Designing a nanobody against an enoyl-CoA hydratase/isomerase family protein

The target is an enoyl-CoA hydratase/isomerase family protein, with this sequence: MKQTSSSRVSRELQGHVLLLGLDRVAKRNAFDLDLLNELSLAYGEFDRNEEARVAVVFGHGDHFTAGLDLINVAHTMAQGWQPPLGGCDPWGVFAGPRVSKPVIVAAQGYCLTIGIELMLAADINLCASNTRFAQMEVQRGIFPFGGATLRLHQIAGWGNAMRWLLTGDEFDAHEALRLGLVQEVMASEDLLPRALALANRIASQAPLGVQATLISARQARDEGETAAAAGLPVLVEKLLNSEDAKEGVRAMLEKRPGVFKGL

The starting nanobody, numbered sequentially like the target, is: DVQLVESGGGLVQAGGSLGLSCAASGTIFSTPDMGWYRQAPGKQREMVATSRFDGRTDYADSAKGRFTISRDNAKNTVYLQMNSLKPEDTAVYYCNYNGITFGGDEDDYWGQGTQVTVSS

Backbone model:
């Protein structure tokens, strides 16, 4: 029996929340090819798993990620990395499908380059007060190609985005909060508990409603309000005909919380 | 290239005080962990004090209550204030900066060392 590749991503389902942990601690969770592929496969598995309603992506050890392991991946990235078969694209800028369900990223310590770009692709971001960020690709003679040039200015405004993208300078959790890159900052020991509390709050809602909210909001962000508004009637029909919509009405009339099944 | 330059060593009488500093020449791309280590003749190099990138400090038992590490990130400089010096503190003192490379490996720098001699 031959050993398969070592695991780079831990997976744990707690109720309806899937915990995905970056697990290359010896290299501060730098993305080598194995980590790129395994995270993509984990996202694909998440998207297909009807019990998993929300993913929380975190990093084992002291740091979220030191970014790309350039020595390992430079050749592959130059040729165009894409998710393996059955994977999703965690960054949404490479060739592959995106997950249809919410992703929370929880970062501590260093969150560099492709790690910031993973946050920019996610739906809600939290960080520890000790977190250091840098989109430092220009300092290495390259540029950020995982979504930062596409997305950072949308959340932070042009000048705020360019200040960090064009210098590659390090910024802290306070600046990340000011930019809107992260929505909450807390002590490191509170990070994962808070991410789980938020994920469980989302997971207790109607899953089809959560997914329709994401579809509509992403379309407005990516294609504009006119295109997104045109898509609303299809989503409304789907949701109003769902079993969860019937449960929602029944729970309201009975003055109790809804118990939603995603149907 | 990055070079670390220690200063402030010298000869001092027991009970005295001495301040060490260590400055980086060149560019360090991330906020490093910084530290002071020492090595007496015939002994292994030992940690004296460290300052993590996030401000946490740690001290060897032999230094607690007598030595204080501090840093100025804007100047890439680390300091060691040594009080109540004893002859057993006699050693070469080295500064260490430990950062993270773009690929996740340690980016480890050491100074050349500065001699501290404590006379009885």
């Amino acid at each position: 029996m031959k050993q398969t590749s070592s695991s780079r991503v831990s997976r744990e389902l707690q109720g309806h929340v899937l915990l995905l942990g970056l697990d290359r601690v010896a290299k501060r969770n730098a993305f080598d090819l194995d980590l790129l592929n395994e995270l993509s496969l984990a996202y694909g598995e998440f998207d297909r798993n009807e019990e998993a309603r929300v993913a929380v992506v975190f990093g084992h050890g002291d740091h979220f990620t030191a970014g790309l392991d350039l020595i390992n991946v430079a050749h592959t990235m130059a040729q165009g990395w894409q998710p393996p078969l059955g994977g999703c694209d965690p960054w949404g800028v490479f060739a592959g499908p995106r997950v249809s369900k919410p992703v929370i990223v929880a970062a501590q310590g260093y969150c560099l380059t492709i790690g910031i770009e993973l946050m920019l692709a996610a739906d809600i971001n939290l960080c520890a007060s000790n977190t250091r960020f840098a989109q430092m690709e220009v300092q290495r003679g390259i540029f950020p190609f995982g979504g930062a040039t596409l997305r950072l200015h949308q959340i932070a405004g042009w000048g705020n985005a360019m200040r960090w993208l064009l210098t590659g300078d390090e910024f802290d959790a306070h600046e990340a909060l000011r930019l809107g890159l992260v929505q909450e900052v807390m002590a490191s020991e509170d990070l994962l508990p808070r991410a789980l509390a938020l994920a469980n709050r989302i997971a207790s809602q109607a899953p089809l409603g959560v997914q329709a909210t994401l579809i509509s909001a992403r379309q407005a962000r990516d294609e504009g309000e006119t295109a997104a508004a045109a898509g609303l009637p299809v989503l409304v029909e789907k949701l109003l005909n769902s079993e969860d919509a019937k449960e929602g009405v029944r729970a309201m009339l009975e003055k109790r919380p809804g118990v939603f099944k995603g149907l | 290239d990055v070079q670390l330059v220690e200063s402030g060593g010298g000869l001092v009488q027991a009970g005295g005080s001495l301040g060490l500093s260590c400055a980086a020449s060149g560019t360090i791309f991330s906020t490093p962990d910084m530290g002071w280590y020492r090595q007496a003749p015939g002994k292994q190099r030992e940690m004296v004090a460290t300052s993590r990138f996030d401000g946490r400090t740690d001290y060897a038992d032999s230094a607690k209550g007598r030595f204080t590490i501090s840093r100025d990130n804007a100047k890439n400089t680390v300091y060691l204030q040594m009080n109540s010096l004893k002859p057993e503190d006699t050693a070469v003192y080295y500064c260490n900066y430990n950062g993270i490379t773009f690929g996740g490996d340690e980016d480890d720098y050491w100074g050349q060392g500065t001699q501290v001699t404590v006379s009885s």

All structures and binding effects here are computed rather than measured, so they could be mistaken.

The first design is D54L+E106W. In the starting nanobody, Asp54 in the CDR2 loop rests against the target's Asn130 and hydrogen bonds to it, while Glu106 in CDR3 forms a salt bridge with the target's Arg28. Here is the call for the pair: predicted binding is sharply down. No reliable bound arrangement emerges, so there are no new contacts to inspect. Two polar partnerships are traded for greasy side chains at once, and either could be responsible. The starting design remains the current lead.

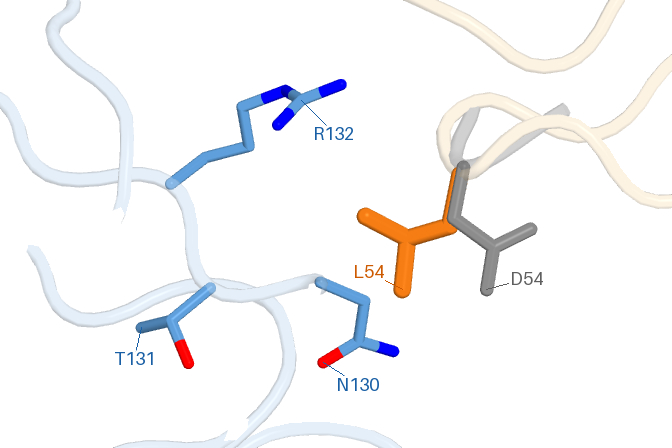
D54L laid onto the earlier pose near the target's Asn130, Thr131 and Arg132, with the old side chain gray, the new one orange and target residues blue. Each close-up shows one of several predicted models, with close polar atoms joined by dashes; the discussion ignores those that don't recur across predictions.

Next is F102D+D105E, both in CDR3. Phe102 lies against the target's Leu70, Thr113 and Arg140, and Asp105 pairs with its Lys27. The modeled complex suggests that these mutations tighten binding. Asp102 now sits against Met136 and Arg140 and forms a salt bridge with the arginine, while Glu105 keeps the bridge to Lys27. Giving Arg140 an opposite charge is a plausible source of the gain, though the longer side chain at 105 may also contribute. This design becomes the current lead.

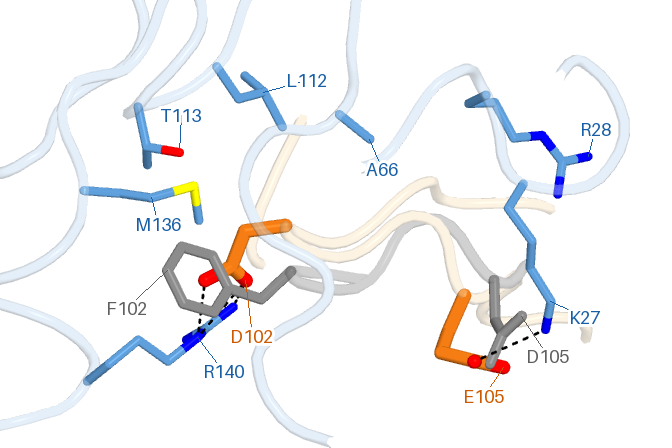
F102D+D105E, with target residues including Lys27, Met136 and Arg140.

R56K changes a CDR2 arginine that only grazes the target's Asn130. Scoring it suggests essentially unchanged binding. Lys56 makes no lasting contact, and the nanobody's Arg52 also loses its salt bridge to the target's Asp62. Neither interaction appears to be worth much, and the current lead stays as it is.

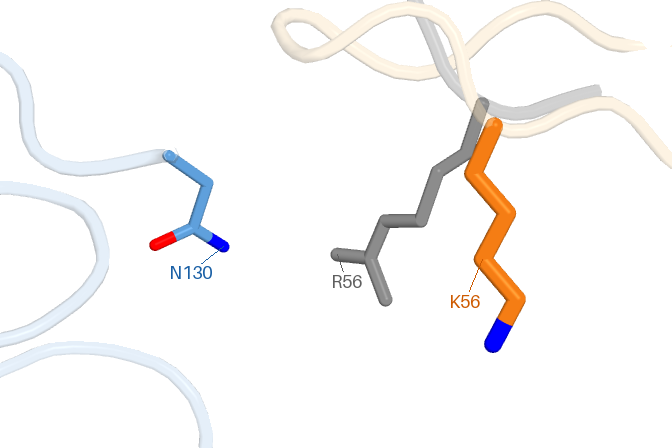
R56K beside the target's Asn130.

T31N+P32D moves to CDR1. Thr31 hydrogen bonds through its backbone to the target's Tyr110 and Glu170, with a further hydrogen bond to Glu170, while Pro32 just brushes Tyr110. The prediction for this pair is that binding goes down. Asn31 exchanges those bonds for a backbone bond to the target's Arg132, and Asp32 contacts and hydrogen bonds to Tyr110. Nearby, the nanobody's Phe29 gains Tyr110 and Leu112, but Ser30 loses Tyr110. The loop seems to settle differently, perhaps because it lacks the stiff proline, and the new contacts apparently fail to repay the old ones. Both mutations are dropped.

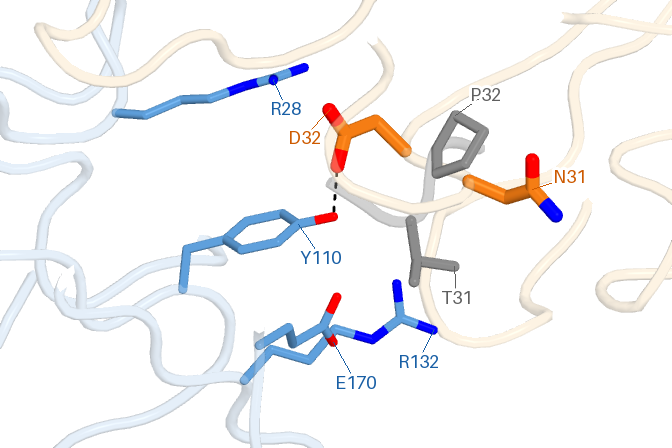
T31N+P32D with the target's Arg28, Tyr110, Arg132 and Glu170.

N98Y replaces a CDR3 asparagine that makes only glancing contact with the target's Arg28. In the model, it loosens binding relative to the current lead. Tyr98 touches Arg28 just as lightly, so the contacts do not explain the loss. Asn98 stays.

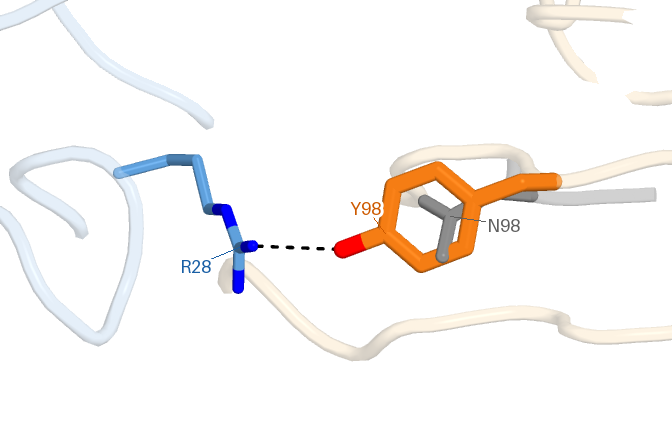
N98Y next to the target's Arg28.

I100F is another CDR3 mutation. In the current lead, Ile100 nestles among the target's Arg28, His63 and Tyr110. Scoring the swap suggests better binding. Phe100 keeps all three neighbors and adds Ala66, although the nanobody's Phe53 loses touch with Arg132. A broad, flat ring probably fills this spot more fully than isoleucine, and it is good company for tyrosine, histidine and the flat end of an arginine. I100F joins F102D+D105E in the current lead.

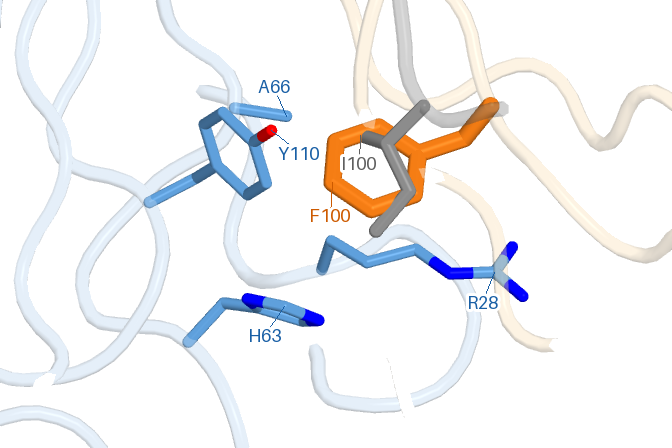
I100F among the target's Arg28, His63, Ala66 and Tyr110.

T31D+D54F alters CDR1 and CDR2 together. At this stage Thr31 makes a backbone hydrogen bond to the target's Tyr110, and Asp54 still bonds to Asn130. The predicted call: binding is down. The nanobody shifts on the target, leaving Asp31 without a stable partner and Phe54 skimming Asp169. Its Ser30 comes off Tyr110, and Phe53 comes off His63 and Gly109. Its Asp33 gains a salt bridge to the target's Arg132 but also approaches Glu170, while its Arg52 approaches Arg132, so like charges meet in two places. Losing two anchors probably lets the binder slide into a poorer position. Neither mutation is kept.

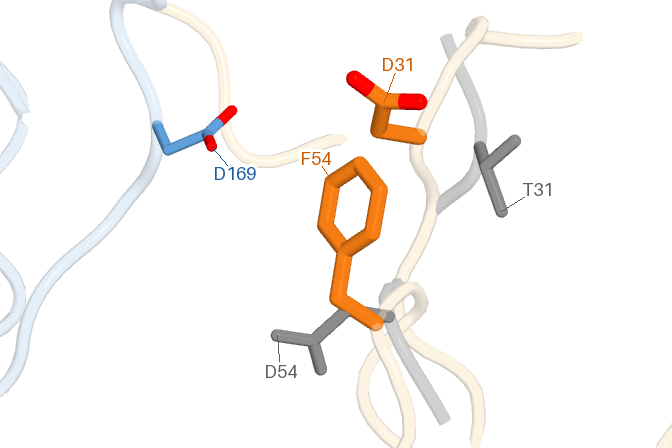
T31D+D54F, with the old binder laid onto the new pose and the target's Asp169 drawn.

F53L+D54E changes two CDR2 neighbors. Phe53 lies against the target's His63, Gly109 and Tyr110, and Asp54 has its hydrogen bond to Asn130. The modeled complex suggests that the pair greatly weakens binding. Leu53 touches Tyr110 and Arg132 but not His63 or Gly109, and Glu54 reaches Asn130 without hydrogen bonding to it. Both substitutions look mild on paper, yet leucine lacks the ring's flat face and glutamate carries its charge one carbon farther out. This design cannot divide the blame, and the current lead holds.

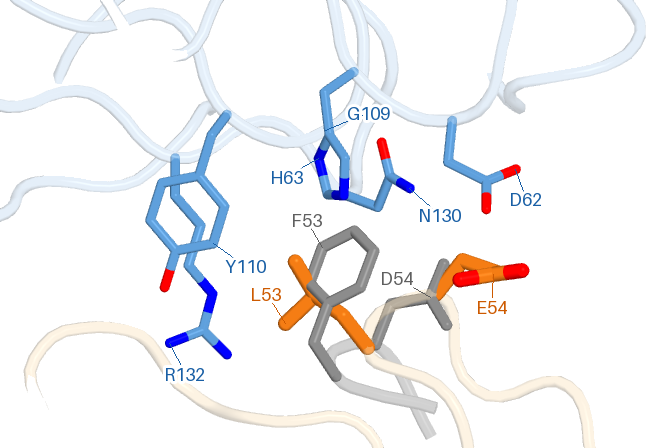
F53L+D54E, with target residues including His63, Gly109, Tyr110, Asn130 and Arg132.

T101D+G103Y returns to CDR3. Thr101 makes faint contact with the target's Ala66, and Gly103 forms a backbone-to-backbone hydrogen bond with that same alanine. Scoring these mutations suggests much poorer binding. Asp101 finds no consistent partner, and Tyr103 leans on the target's Leu70 and Ile71, with the bond to Ala66 gone. Glycine may be what lets the loop come close enough for that bond, though the added charge at 101 could hurt too. The pair is set aside.

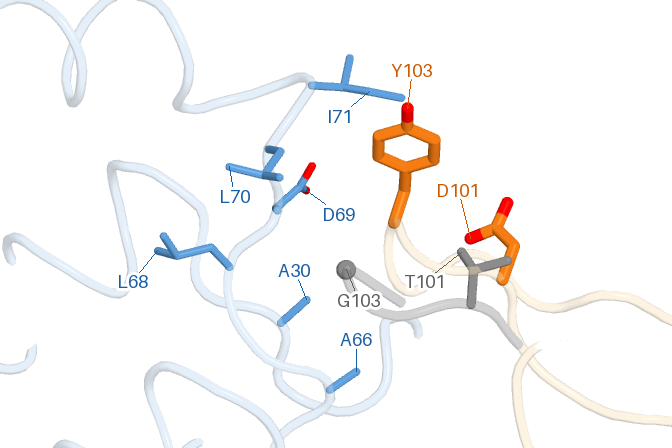
T101D+G103Y, with target residues including Ala66, Leu70 and Ile71.

In S30I+D107E, the CDR1 residue Ser30 starts out against the target's Tyr110, while Asp107 in CDR3 has no regular contact with the target. Here the computed verdict is that binding is up. Ile30 spans Tyr110, Leu112 and Met136, and Glu107 remains unengaged. Elsewhere on the nanobody, Phe29 picks up Gln139, Thr31 regains a hydrogen bond to Glu170, and Phe53 returns to Arg132. A branched, oily side chain suits that hydrophobic patch, which makes Ile30 the likelier contributor, although it is not tested alone. Both mutations enter the current lead.

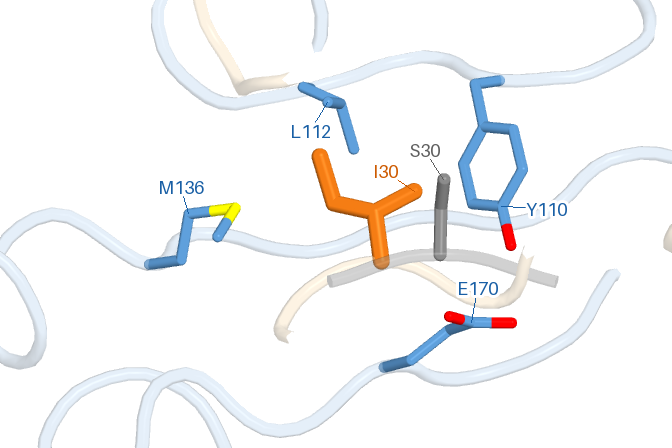
S30I with the target's Tyr110, Leu112, Met136 and Glu170.

T31N+D102F puts asparagine at 31 and restores the original phenylalanine at 102. Thr31 is bonded to the target's Tyr110 and Glu170, and Asp102 touches Met136 and pairs with Arg140. The model suggests that this combination loosens binding. Asn31 preserves both hydrogen bonds this time, while Phe102 rests on Leu70 and Arg140 with no salt bridge. In CDR1, Phe29 loses Gln139, and Ile30 loses Leu112 and Met136. The result fits the idea that Arg140 prefers an acidic partner, but the weaker CDR1 packing could stem from either mutation. The current lead is unchanged.

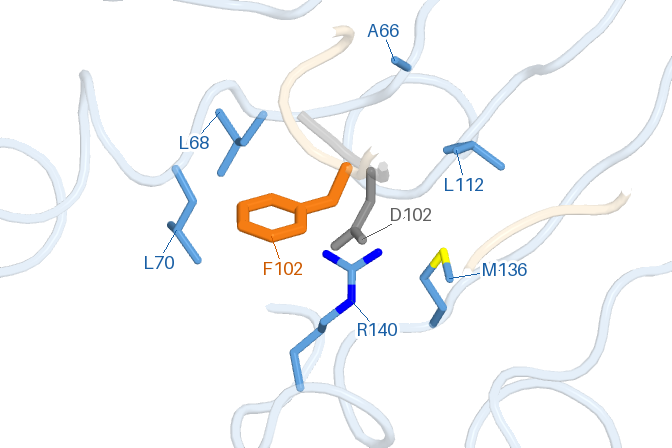
D102F, with target residues including Leu70, Met136 and Arg140.

G103L changes only the CDR3 glycine whose backbone bonds to the target's Ala66. Scoring it suggests poorer binding. Leu103 loses that bond and just skims the target's loop from Leu68 to Ile71. The nanobody's Gly104 also loses its backbone bond to Arg28, though Asp102 gains some packing against Arg140. As with tyrosine earlier, a bulky side chain here seems to pull the loop away from its close backbone fit. Gly103 stays.

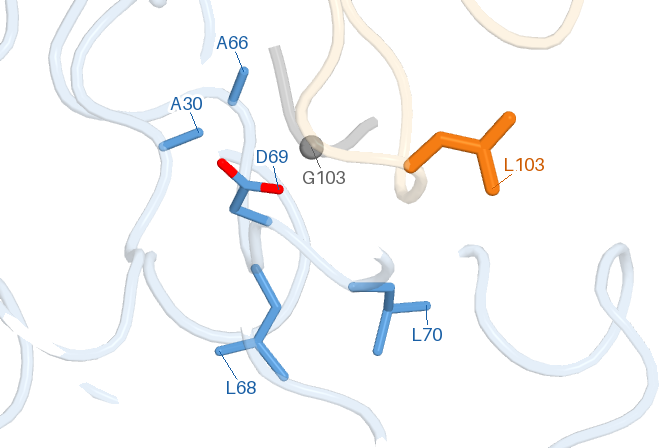
G103L with the target's Ala30, Ala66, Leu68, Asp69 and Leu70.

D54G+D102L replaces two aspartates, the CDR2 one that bonds to the target's Asn130 and the CDR3 one that meets Met136 and Arg140. The call from the model is that binding is far down. No dependable pose is found. Glycine has no side chain to offer Asn130 and leucine cannot form a salt bridge, so the binder plausibly loses its hold in two places, in unknown proportions. Both aspartates are retained.

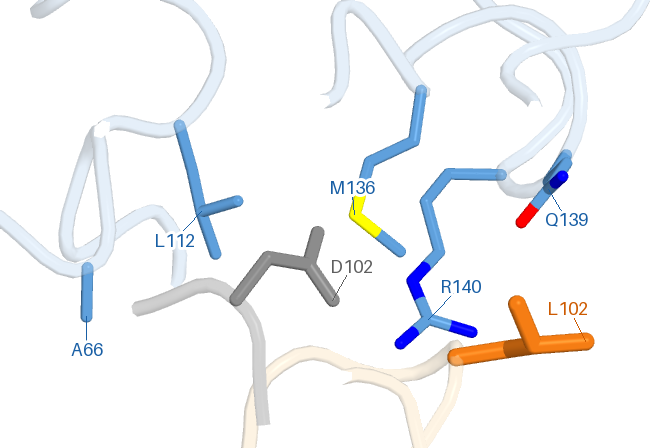
D102L laid onto the earlier pose, with target residues including Met136, Gln139 and Arg140.

R52H replaces the CDR2 arginine that forms a salt bridge with the target's Asp62. The modeled complex suggests that it leaves binding about where it is in the current lead. His52 has no persistent target contact, so the bridge disappears at little apparent cost, as it does with R56K. A salt bridge exposed to water often adds little, which may be the case here. With no clear gain, Arg52 remains.

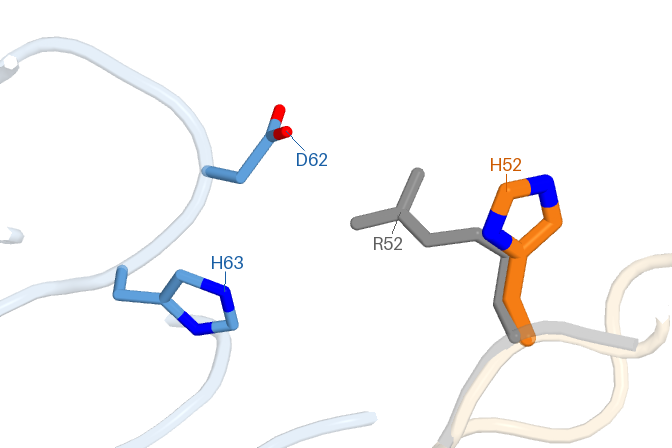
R52H near the target's Asp62 and His63.

D54E, now on its own, lengthens the CDR2 side chain that hydrogen bonds to the target's Asn130. Scoring it suggests far poorer binding, and the nanobody no longer has a convincing pose. The charge is the same, so the likely issue is reach and geometry. That reading fits the designs with leucine, phenylalanine and glycine here too, since none reproduces aspartate's short polar contact. The mutation is discarded.

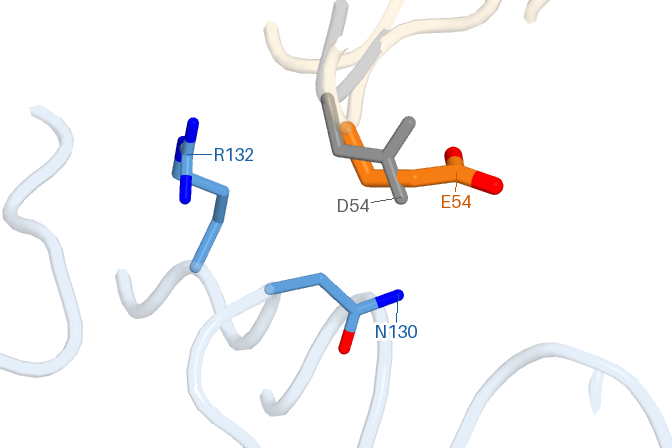
D54E laid onto the earlier pose near the target's Asn130 and Arg132.

The best design overall carries S30I+I100F+F102D+D105E+D107E. It is predicted to bind far better than the start, with moderate confidence in the modeled interface. Its sequence is: DVQLVESGGGLVQAGGSLGLSCAASGTIFITPDMGWYRQAPGKQREMVATSRFDGRTDYADSAKGRFTISRDNAKNTVYLQMNSLKPEDTAVYYCNYNGFTDGGEEEDYWGQGTQVTVSS

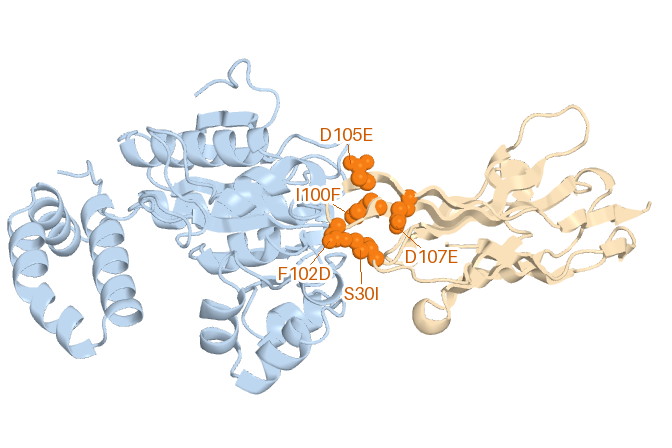
The final complex, with the target pale blue, the nanobody pale orange and side chains that differ from the start as orange spheres.

The predictions favor a binder that surrounds the target's Tyr110 with hydrophobic side chains: an aromatic ring at nanobody position 100, isoleucine at 30 reaching Leu112 and Met136, and the original Phe53. Phe29 covers Met136, Gln139 and Arg140, though it is never varied. The predictions also favor acidic partners for the target's positive charges, with Asp102 facing Arg140 and an acid at 105 facing Lys27. Among the gains, only Phe100 is established by a single mutation.

The polar anchors appear to need an exact fit. Keep aspartate at 54 for the target's Asn130, and glycine at 103 so the CDR3 backbone can bond to Ala66 and Arg28. Threonine is the safest choice at 31 for Tyr110 and Glu170, although it is only ever changed alongside another residue. Positions 52 and 56 tolerate the substitutions tried. The models argue against even a conservative change at 54, bulk at 103 and tyrosine at 98.